Engineer: Which surface of the target does this binder cover? The target is an LLM class flavin-dependent oxidoreductase from Nocardiopsaceae bacterium YIM 96095, possibly just one domain of it, and the design is a 90-residue minibinder.

Target sequence: MFRMASPDETLRRVDGVRERAGSRVDALEFNVLLQAVLVTDDAEAKAAELATVFAHTGLDTARRVLDSPYVLVGTAEENARKLLANRERYGFGYVTTHGPGRDALAEVIPHARRLAEES

Starting binder: MEFEVEYYFVKSDNELFLYFIFDFPKFRIVIQIDSDDFNEKQLKVLDKAFSGEDMDPKGIKELKKFQKEINKEFLKLVKKIEKELEKENS

A model of the two together, with the target as the first chain:
Amino acid sequence: MFRMASPDETLRRVDGVRERAGSRVDALEFNVLLQAVLVTDDAEAKAAELATVFAHTGLDTARRVLDSPYVLVGTAEENARKLLANRERYGFGYVTTHGPGRDALAEVIPHARRLAEES
Amino acid sequence: MEFEVEYYFVKSDNELFLYFIFDFPKFRIVIQIDSDDFNEKQLKVLDKAFSGEDMDPKGIKELKKFQKEINKEFLKLVKKIEKELEKENS
């Protein structure tokens, strides 16, 4: 099991690549593999549960889970807004999840599409 | 306004993956289904198909059956997305 980079570490890594890209920075898309996708009305409670599961990766509090660019937990719309925010902040336009997350992600996709089209 | 969908197999480091892909503005969303989700018979026919090995009629039939199952599962997921979109617009 590997350590998940913090938001600051993630941003530092992508900003380093952006700097080296020079004039091509606007064409960059970055890939993220989501470690969990959960749709819930109580993001805080579920994130606390996930913190016990992900503690060894560095995500050992509910806040760290909720702030992680590698986890979506919240309502479908909250998760879609986080996808958009993460695309803006980190360039994560190529988003991968494993099969168990597919039903949750299917709920998120319509909201993400709508928000992407509105921005 | 396009919502493009597709699926395909990828082999990497001797492991097979099935990707369901959903493209829309600003995003490519990929659902990666690992080989753990396939039984041994399915893995065997996929390995032969991917390697380009000749298959007898029984192997071809099994591959077609598996392809139909995958297509059905993919369309089920697409329909779920369409249903959620209708809920959002209501």

Analyst: It covers the edge of a target strand, around Gly93 to Gly99, and the neighbouring helices, which present Leu83, Leu105 and Ile109 among charged residues. The binder's third strand pairs with that edge, while its second strand and second helix rest against the helical surface. Nothing here comes from an assay; all structures and binding effects are model predictions. Each variant is compared with the parent sequence, meaning the best design up to that point.

Engineer: Is there any binding penalty from Phe24Trp, in the binder's second strand?

Analyst: None is predicted, and no bonus either. Both rings lie against target Ile109, Ala112 and Arg113, so the larger one fits but finds no new partner. The parent sequence stays.

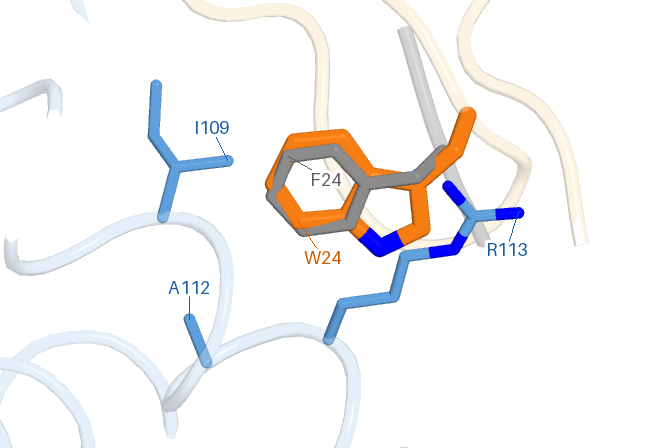
Phe24Trp, with the old side chain in gray, the new one in orange, and target Ile109, Ala112 and Arg113 in blue. The close-ups each come from a single predicted structure, whose polar contacts are dashed; the discussion ignores those that don't recur across predictions.

Engineer: Imagine a variant differing only by Lys26Tyr, in the loop before the third strand. How would its affinity compare?

Analyst: Predicted affinity is comparable, so lysine stays. Tyrosine keeps the backbone hydrogen bond to target Arg87 and the contact with Ala116, but trades packing on Arg87 and a hydrogen bond to Ser119 for contact with Glu117.

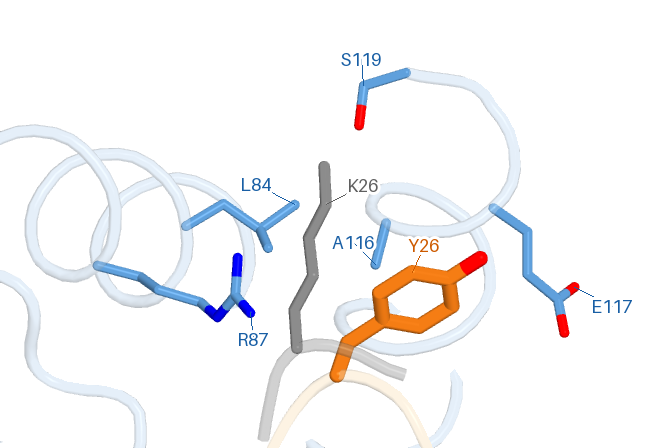
Lys26Tyr beside target Arg87, Ala116, Glu117 and Ser119.

Engineer: Would Glu84Asn, in the second helix, make it bind any differently?

Analyst: Essentially no differently, the model says. Asparagine removes a negative charge near target Glu107 and hydrogen-bonds to the Ala106 backbone. Meanwhile binder Phe27 shifts from target Leu83, Leu84 and Arg87 toward Ala112 and Arg113, perhaps offsetting any benefit. It isn't kept.

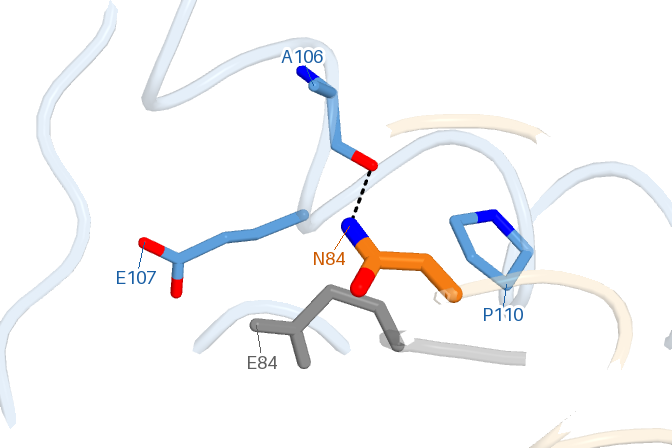
Glu84Asn with target Ala106, Glu107 and Pro110.

Engineer: How would you categorise Ile31Leu, in the third strand: affinity-enhancing, reducing or neutral?

Analyst: Neutral by prediction, so isoleucine remains. Leucine reaches beyond target Arg102 to Leu105, Ala106 and Ile109, but the binder strand loses backbone hydrogen bonds to target Thr97 and Gly99. The extra packing seems to come at the expense of strand pairing.

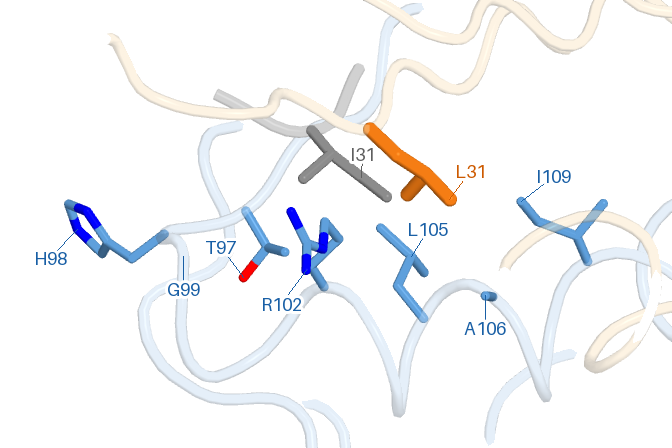
Ile31Leu among target Thr97, Gly99, Arg102, Leu105, Ala106 and Ile109.

Engineer: Is the second-helix variant with Ile81Leu and Asn89Tyr worth pursuing?

Analyst: No, it is predicted to bind worse. Binder Ile81 sits against target Ala106 and Ile109, while binder Asn89 has no steady partner. The variant cannot be placed reliably on the target, and neither mutation can be blamed separately.

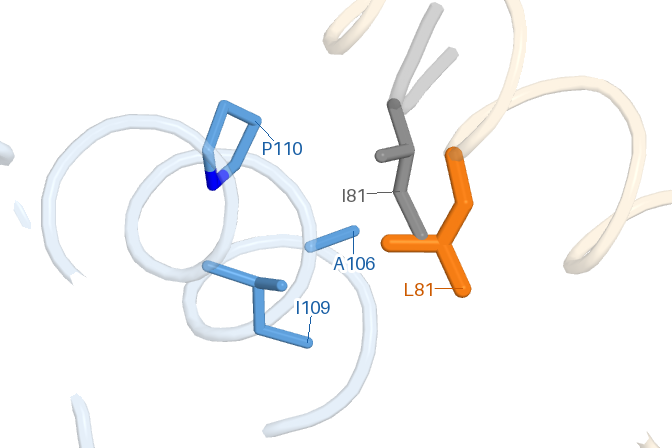
Ile81Leu near target Ala106, Ile109 and Pro110.

Engineer: Does Lys26Arg carry a binding penalty?

Analyst: Yes, a predicted penalty. The loop lysine touches target Arg87, Ala116 and Ser119, whereas arginine leaves the binding arrangement uncertain. Since the charge is preserved and tyrosine is tolerated here, the contacts offer no clear explanation.

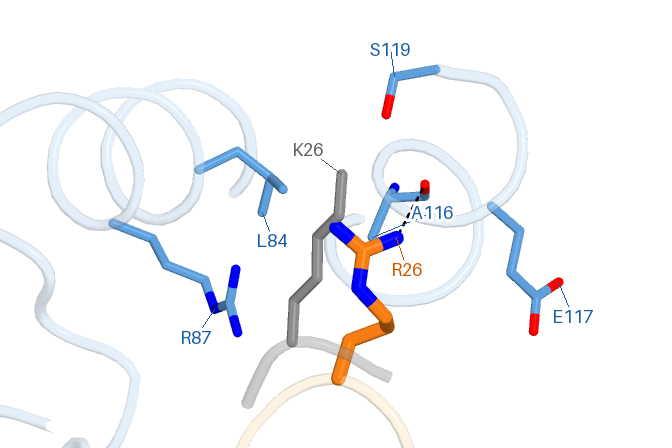
Lys26Arg alongside target Arg87, Ala116, Glu117 and Ser119.

Engineer: Would Phe27Leu, at the start of the third strand, alter binding?

Analyst: Yes, it is expected to bind more weakly. Phenylalanine nestles among target Leu83, Leu84, Arg87, Gly93 and Val95. With leucine there is no dependable complex to inspect, but a smaller side chain plausibly underfills that pocket despite being hydrophobic.

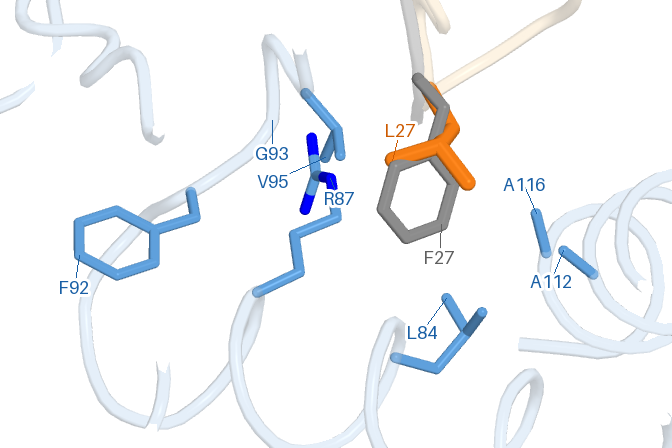
Phe27Leu amid target Leu84, Arg87, Gly93 and Val95.

Engineer: Suppose only Leu77Glu, in the second helix, is changed. How does affinity compare?

Analyst: It is computed to be lower than the parent sequence's. Leucine leans on target Arg102 and Ala106. Glutamate might seem a match for the arginine, yet no convincing bound structure emerges, suggesting that this spot prefers nonpolar packing.

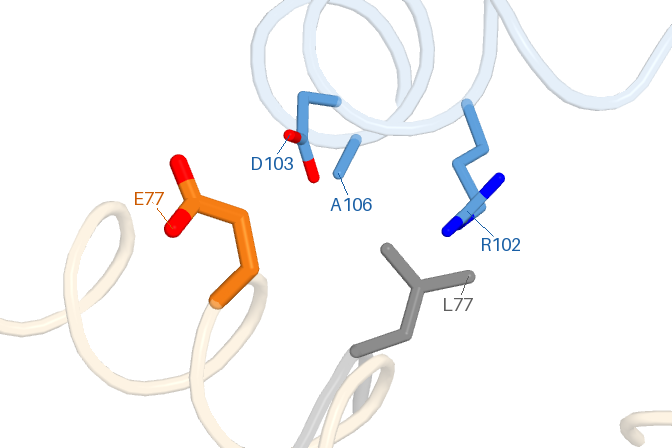
Leu77Glu, overlaid on the parent sequence's pose, with target Arg102, Asp103 and Ala106.

Engineer: Does Ile29Phe, in the third strand, make any difference to binding?

Analyst: Yes, it is predicted to bind more strongly, and it becomes the parent sequence. The ring keeps isoleucine's contacts with target Leu105 and Ile109 and extends to Leu83 and Val95, probably filling the hydrophobic space between strand and helices more fully. Binder Phe27 also gains target Ala112.

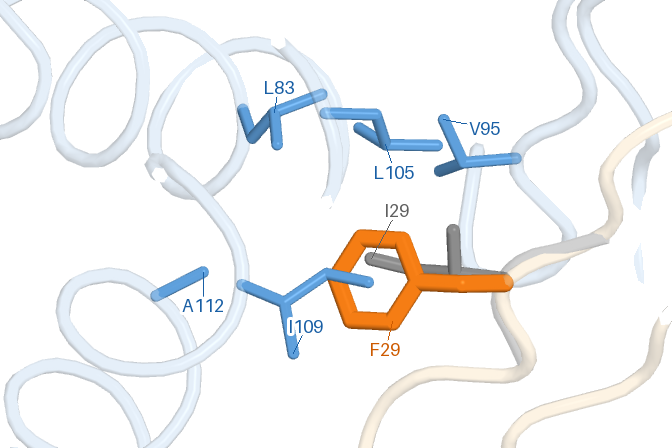
Ile29Phe among target Leu83, Val95, Leu105, Ile109 and Ala112.

Engineer: Is Ile33Gly, further along that strand, enhancing, reducing or neutral for affinity?

Analyst: Strongly reducing in the prediction. Isoleucine only grazes target Gly99, so lost contact hardly explains it, and the variant has no trustworthy placement. Glycine is flexible and a poor strand former, so it may undermine the binder's own structure.

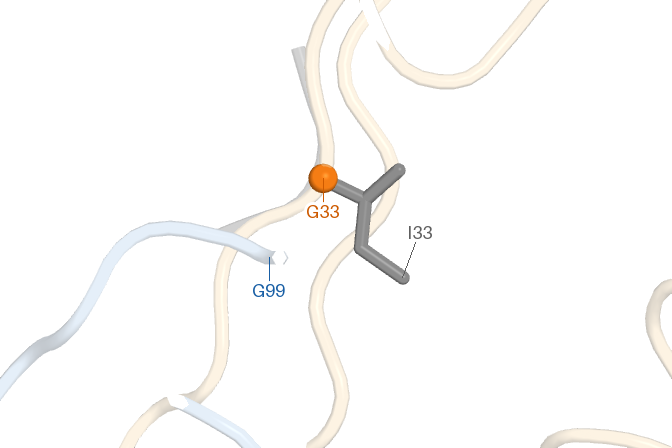
Ile33Gly next to target Gly99.

Engineer: Is Glu84Met worth taking forward?

Analyst: Not for binding, which is modelled as about unchanged. Methionine keeps the helix's contact with target Pro110 and adds Glu107, and binder Lys80 forms a salt bridge with target Asp103. As with asparagine, the position seems permissive.

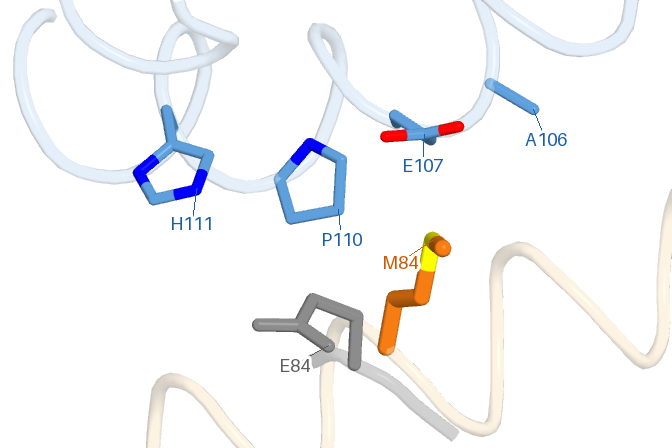
Glu84Met with target Ala106, Glu107, Pro110 and His111.

Engineer: Any penalty from Phe24Arg together with Glu73Asp, in the second helix?

Analyst: Yes, a large predicted one. Position 24 loses its hold on target Ile109 and Arg113, and position 73 loses its salt bridge with target Arg102. Arginine probably suits a nonpolar patch beside a positive charge poorly, and aspartate may be too short, but their shares cannot be separated.

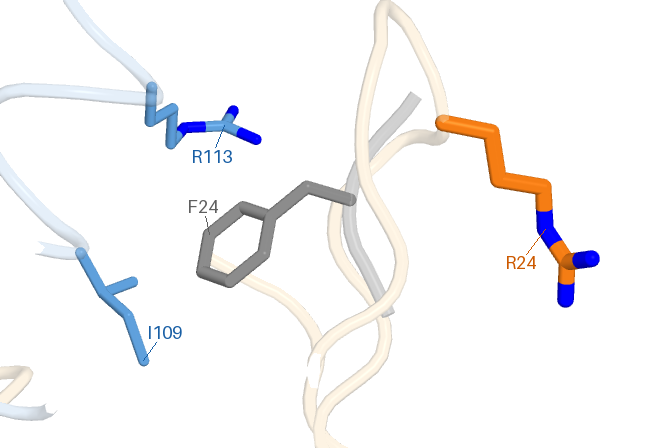
Phe24Arg beside target Ile109 and Arg113.

Engineer: Picture the parent sequence with just Phe27Trp added. Where would its affinity stand?

Analyst: Higher, by prediction, so this variant becomes the parent sequence. Tryptophan retains phenylalanine's pocket contacts, reaches target Ala116 and hydrogen-bonds to the backbone of target Ala112. Its larger ring and NH donor apparently outweigh losses elsewhere, such as binder Phe29's contact with target Leu83.

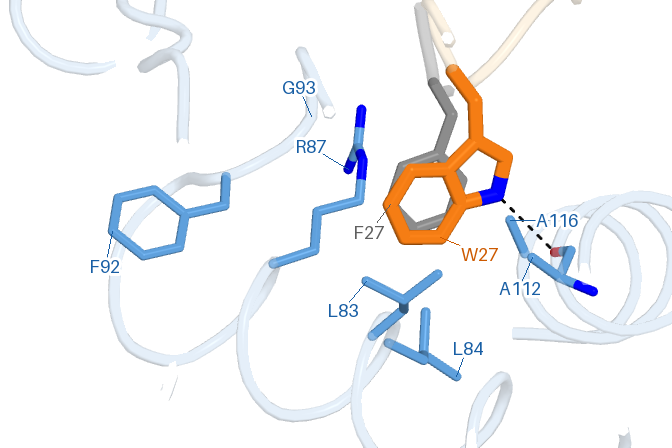
Phe27Trp amid target Leu83, Leu84, Arg87, Ala112 and Ala116.

Engineer: Would Phe24Leu with Asn89Lys bind any differently?

Analyst: Yes, more weakly in the model. Leucine still touches target Ile109 and Arg113, while position 89 loses its faint contact with Arg113. Leucine may cover the patch less well than a ring, or Arg113 may repel lysine; the contacts don't settle it.

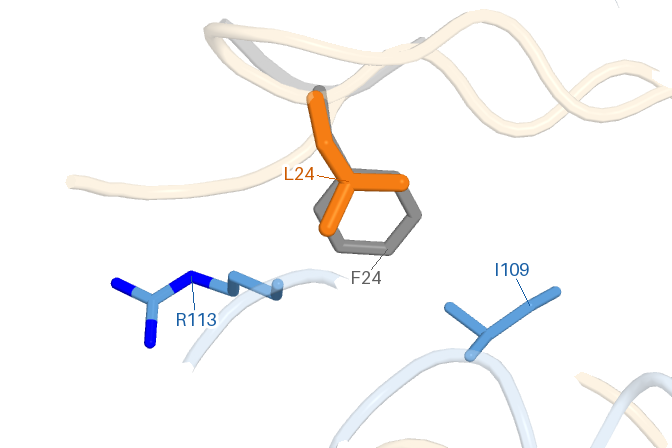
Phe24Leu with target Ile109 and Arg113.

Engineer: Which category fits Glu2Asp, in the binder's opening loop?

Analyst: Affinity-neutral, as computed, and it isn't adopted. Neither acid makes steady contact with the target, so shortening the side chain presumably matters little.

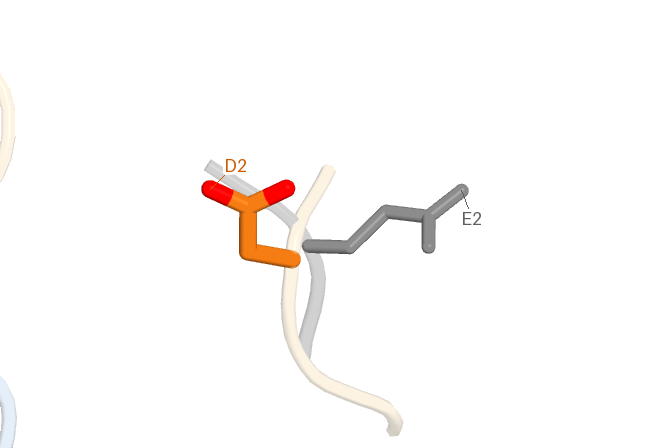
A close-up of Glu2Asp, with no target residue near enough to draw.

Engineer: Is it worth pursuing Arg28Lys, in the third strand, with Asp37Glu, in the following loop?

Analyst: Yes, the variant is predicted to bind better, and both mutations join the parent sequence. Lysine preserves arginine's backbone hydrogen bonds to target Gly93 and Val95 and its packing against Tyr94. Aspartate has no steady partner, but the longer glutamate forms a salt bridge with target Arg102. That is a plausible source of the gain, though neither mutation appears alone.

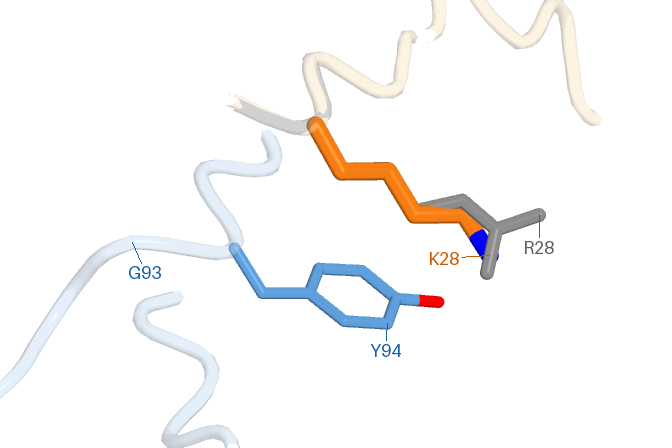
Arg28Lys beside target Gly93 and Tyr94.

Engineer: Does Leu85Ile, in the second helix, cost any binding?

Analyst: No cost is predicted, and no gain, so leucine stays. Isoleucine keeps target Pro110 and adds Arg113, and binder Glu73 pairs with target Arg102. Either nonpolar shape seems adequate here.

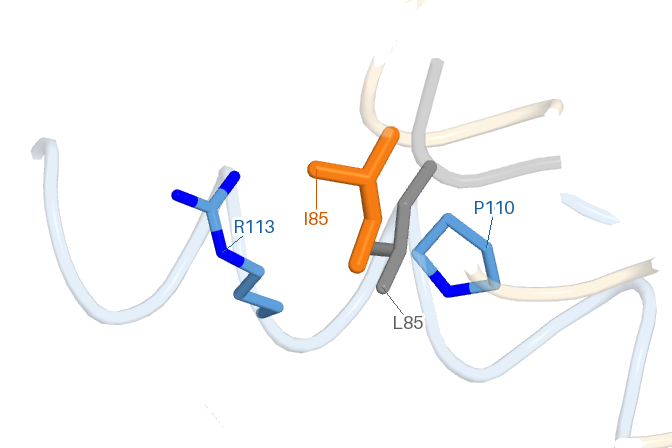
Leu85Ile near target Pro110 and Arg113.

Engineer: Imagine Gln32Ser in the third strand plus Glu88Met in the second helix. How would affinity compare?

Analyst: It is expected to be roughly unchanged, and neither is kept. Serine maintains the backbone hydrogen bonds to target Thr97 and Gly99, which need no long side chain. Methionine replaces a hydrogen bond to target His111 and a salt bridge to Arg114 with packing against both, possibly an even trade.

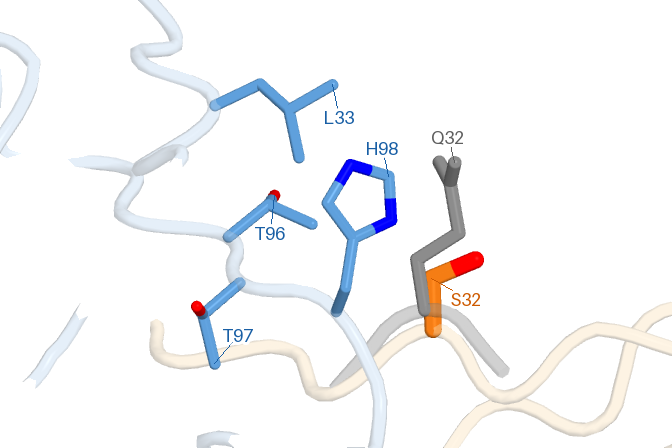
Gln32Ser with target Leu33, Thr96, Thr97 and His98.

Engineer: Would Phe24Lys combined with Gln32Tyr change binding?

Analyst: Yes, predicted binding is far weaker. Lysine gives up the ring's packing against target Ile109 and Arg113, making only a backbone hydrogen bond to Arg113. Tyrosine touches target His98 but loses the backbone pairing with Thr97, and binder Trp27 loses its hydrogen bond to target Ala112. Either mutation could contribute.

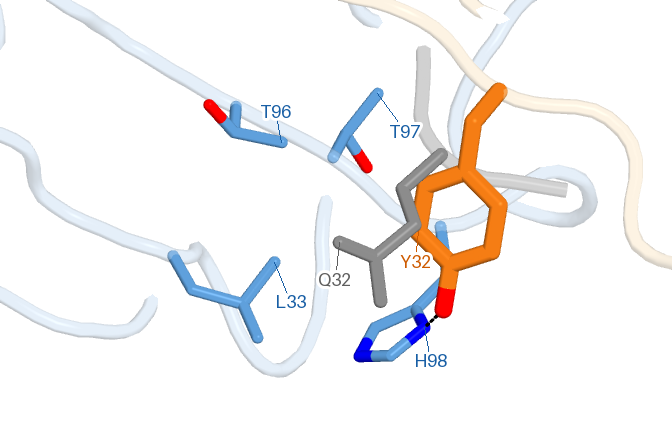
Gln32Tyr alongside target Leu33, Thr96, Thr97 and His98.

Engineer: Which design comes out best overall?

Analyst: The one carrying Phe27Trp, Arg28Lys, Ile29Phe and Asp37Glu. It is predicted to bind far better than the starting design, with a confidently modelled interface.

Final sequence: MEFEVEYYFVKSDNELFLYFIFDFPKWKFVIQIDSDEFNEKQLKVLDKAFSGEDMDPKGIKELKKFQKEINKEFLKLVKKIEKELEKENS

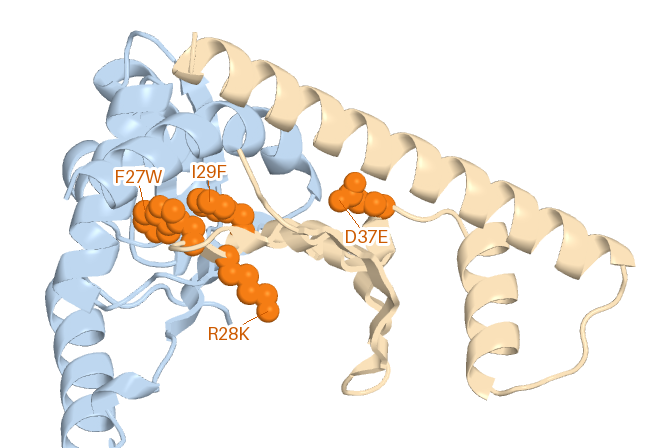
The whole final complex, with the target in pale blue, the binder in pale orange and the side chains that differ from the start as orange spheres.

Engineer: So what does this target want from a binder?

Analyst: The predictions favor a strand that pairs through binder positions 28, 30 and 32 with the target backbone from Gly93 to Gly99. Large aromatics anchor it: tryptophan at 27 in the pocket by target Leu84 and Ala112, and phenylalanine at 29 against target Val95, Leu105 and Ile109. They also favor keeping leucine at 77 and, judging partly from paired mutations, an aromatic ring at 24 over target Ile109. Lysine at 28 and glutamate at 37 are favored as a pair, with the acid reaching target Arg102.

They argue against leucine at binder position 27, glycine at 33, glutamate at 77 and arginine at 26. Both variants with a positive charge at 24 fare far worse, though each has another mutation, and Ile81Leu with Asn89Tyr is also disfavored. Binder positions 2, 31, 84 and 85 tolerate the substitutions tried without predicted gain, so extra contacts alone are not enough. The clearest single-mutation gains appear to come from filling the hydrophobic space beside the target strand while keeping the backbone pairing intact.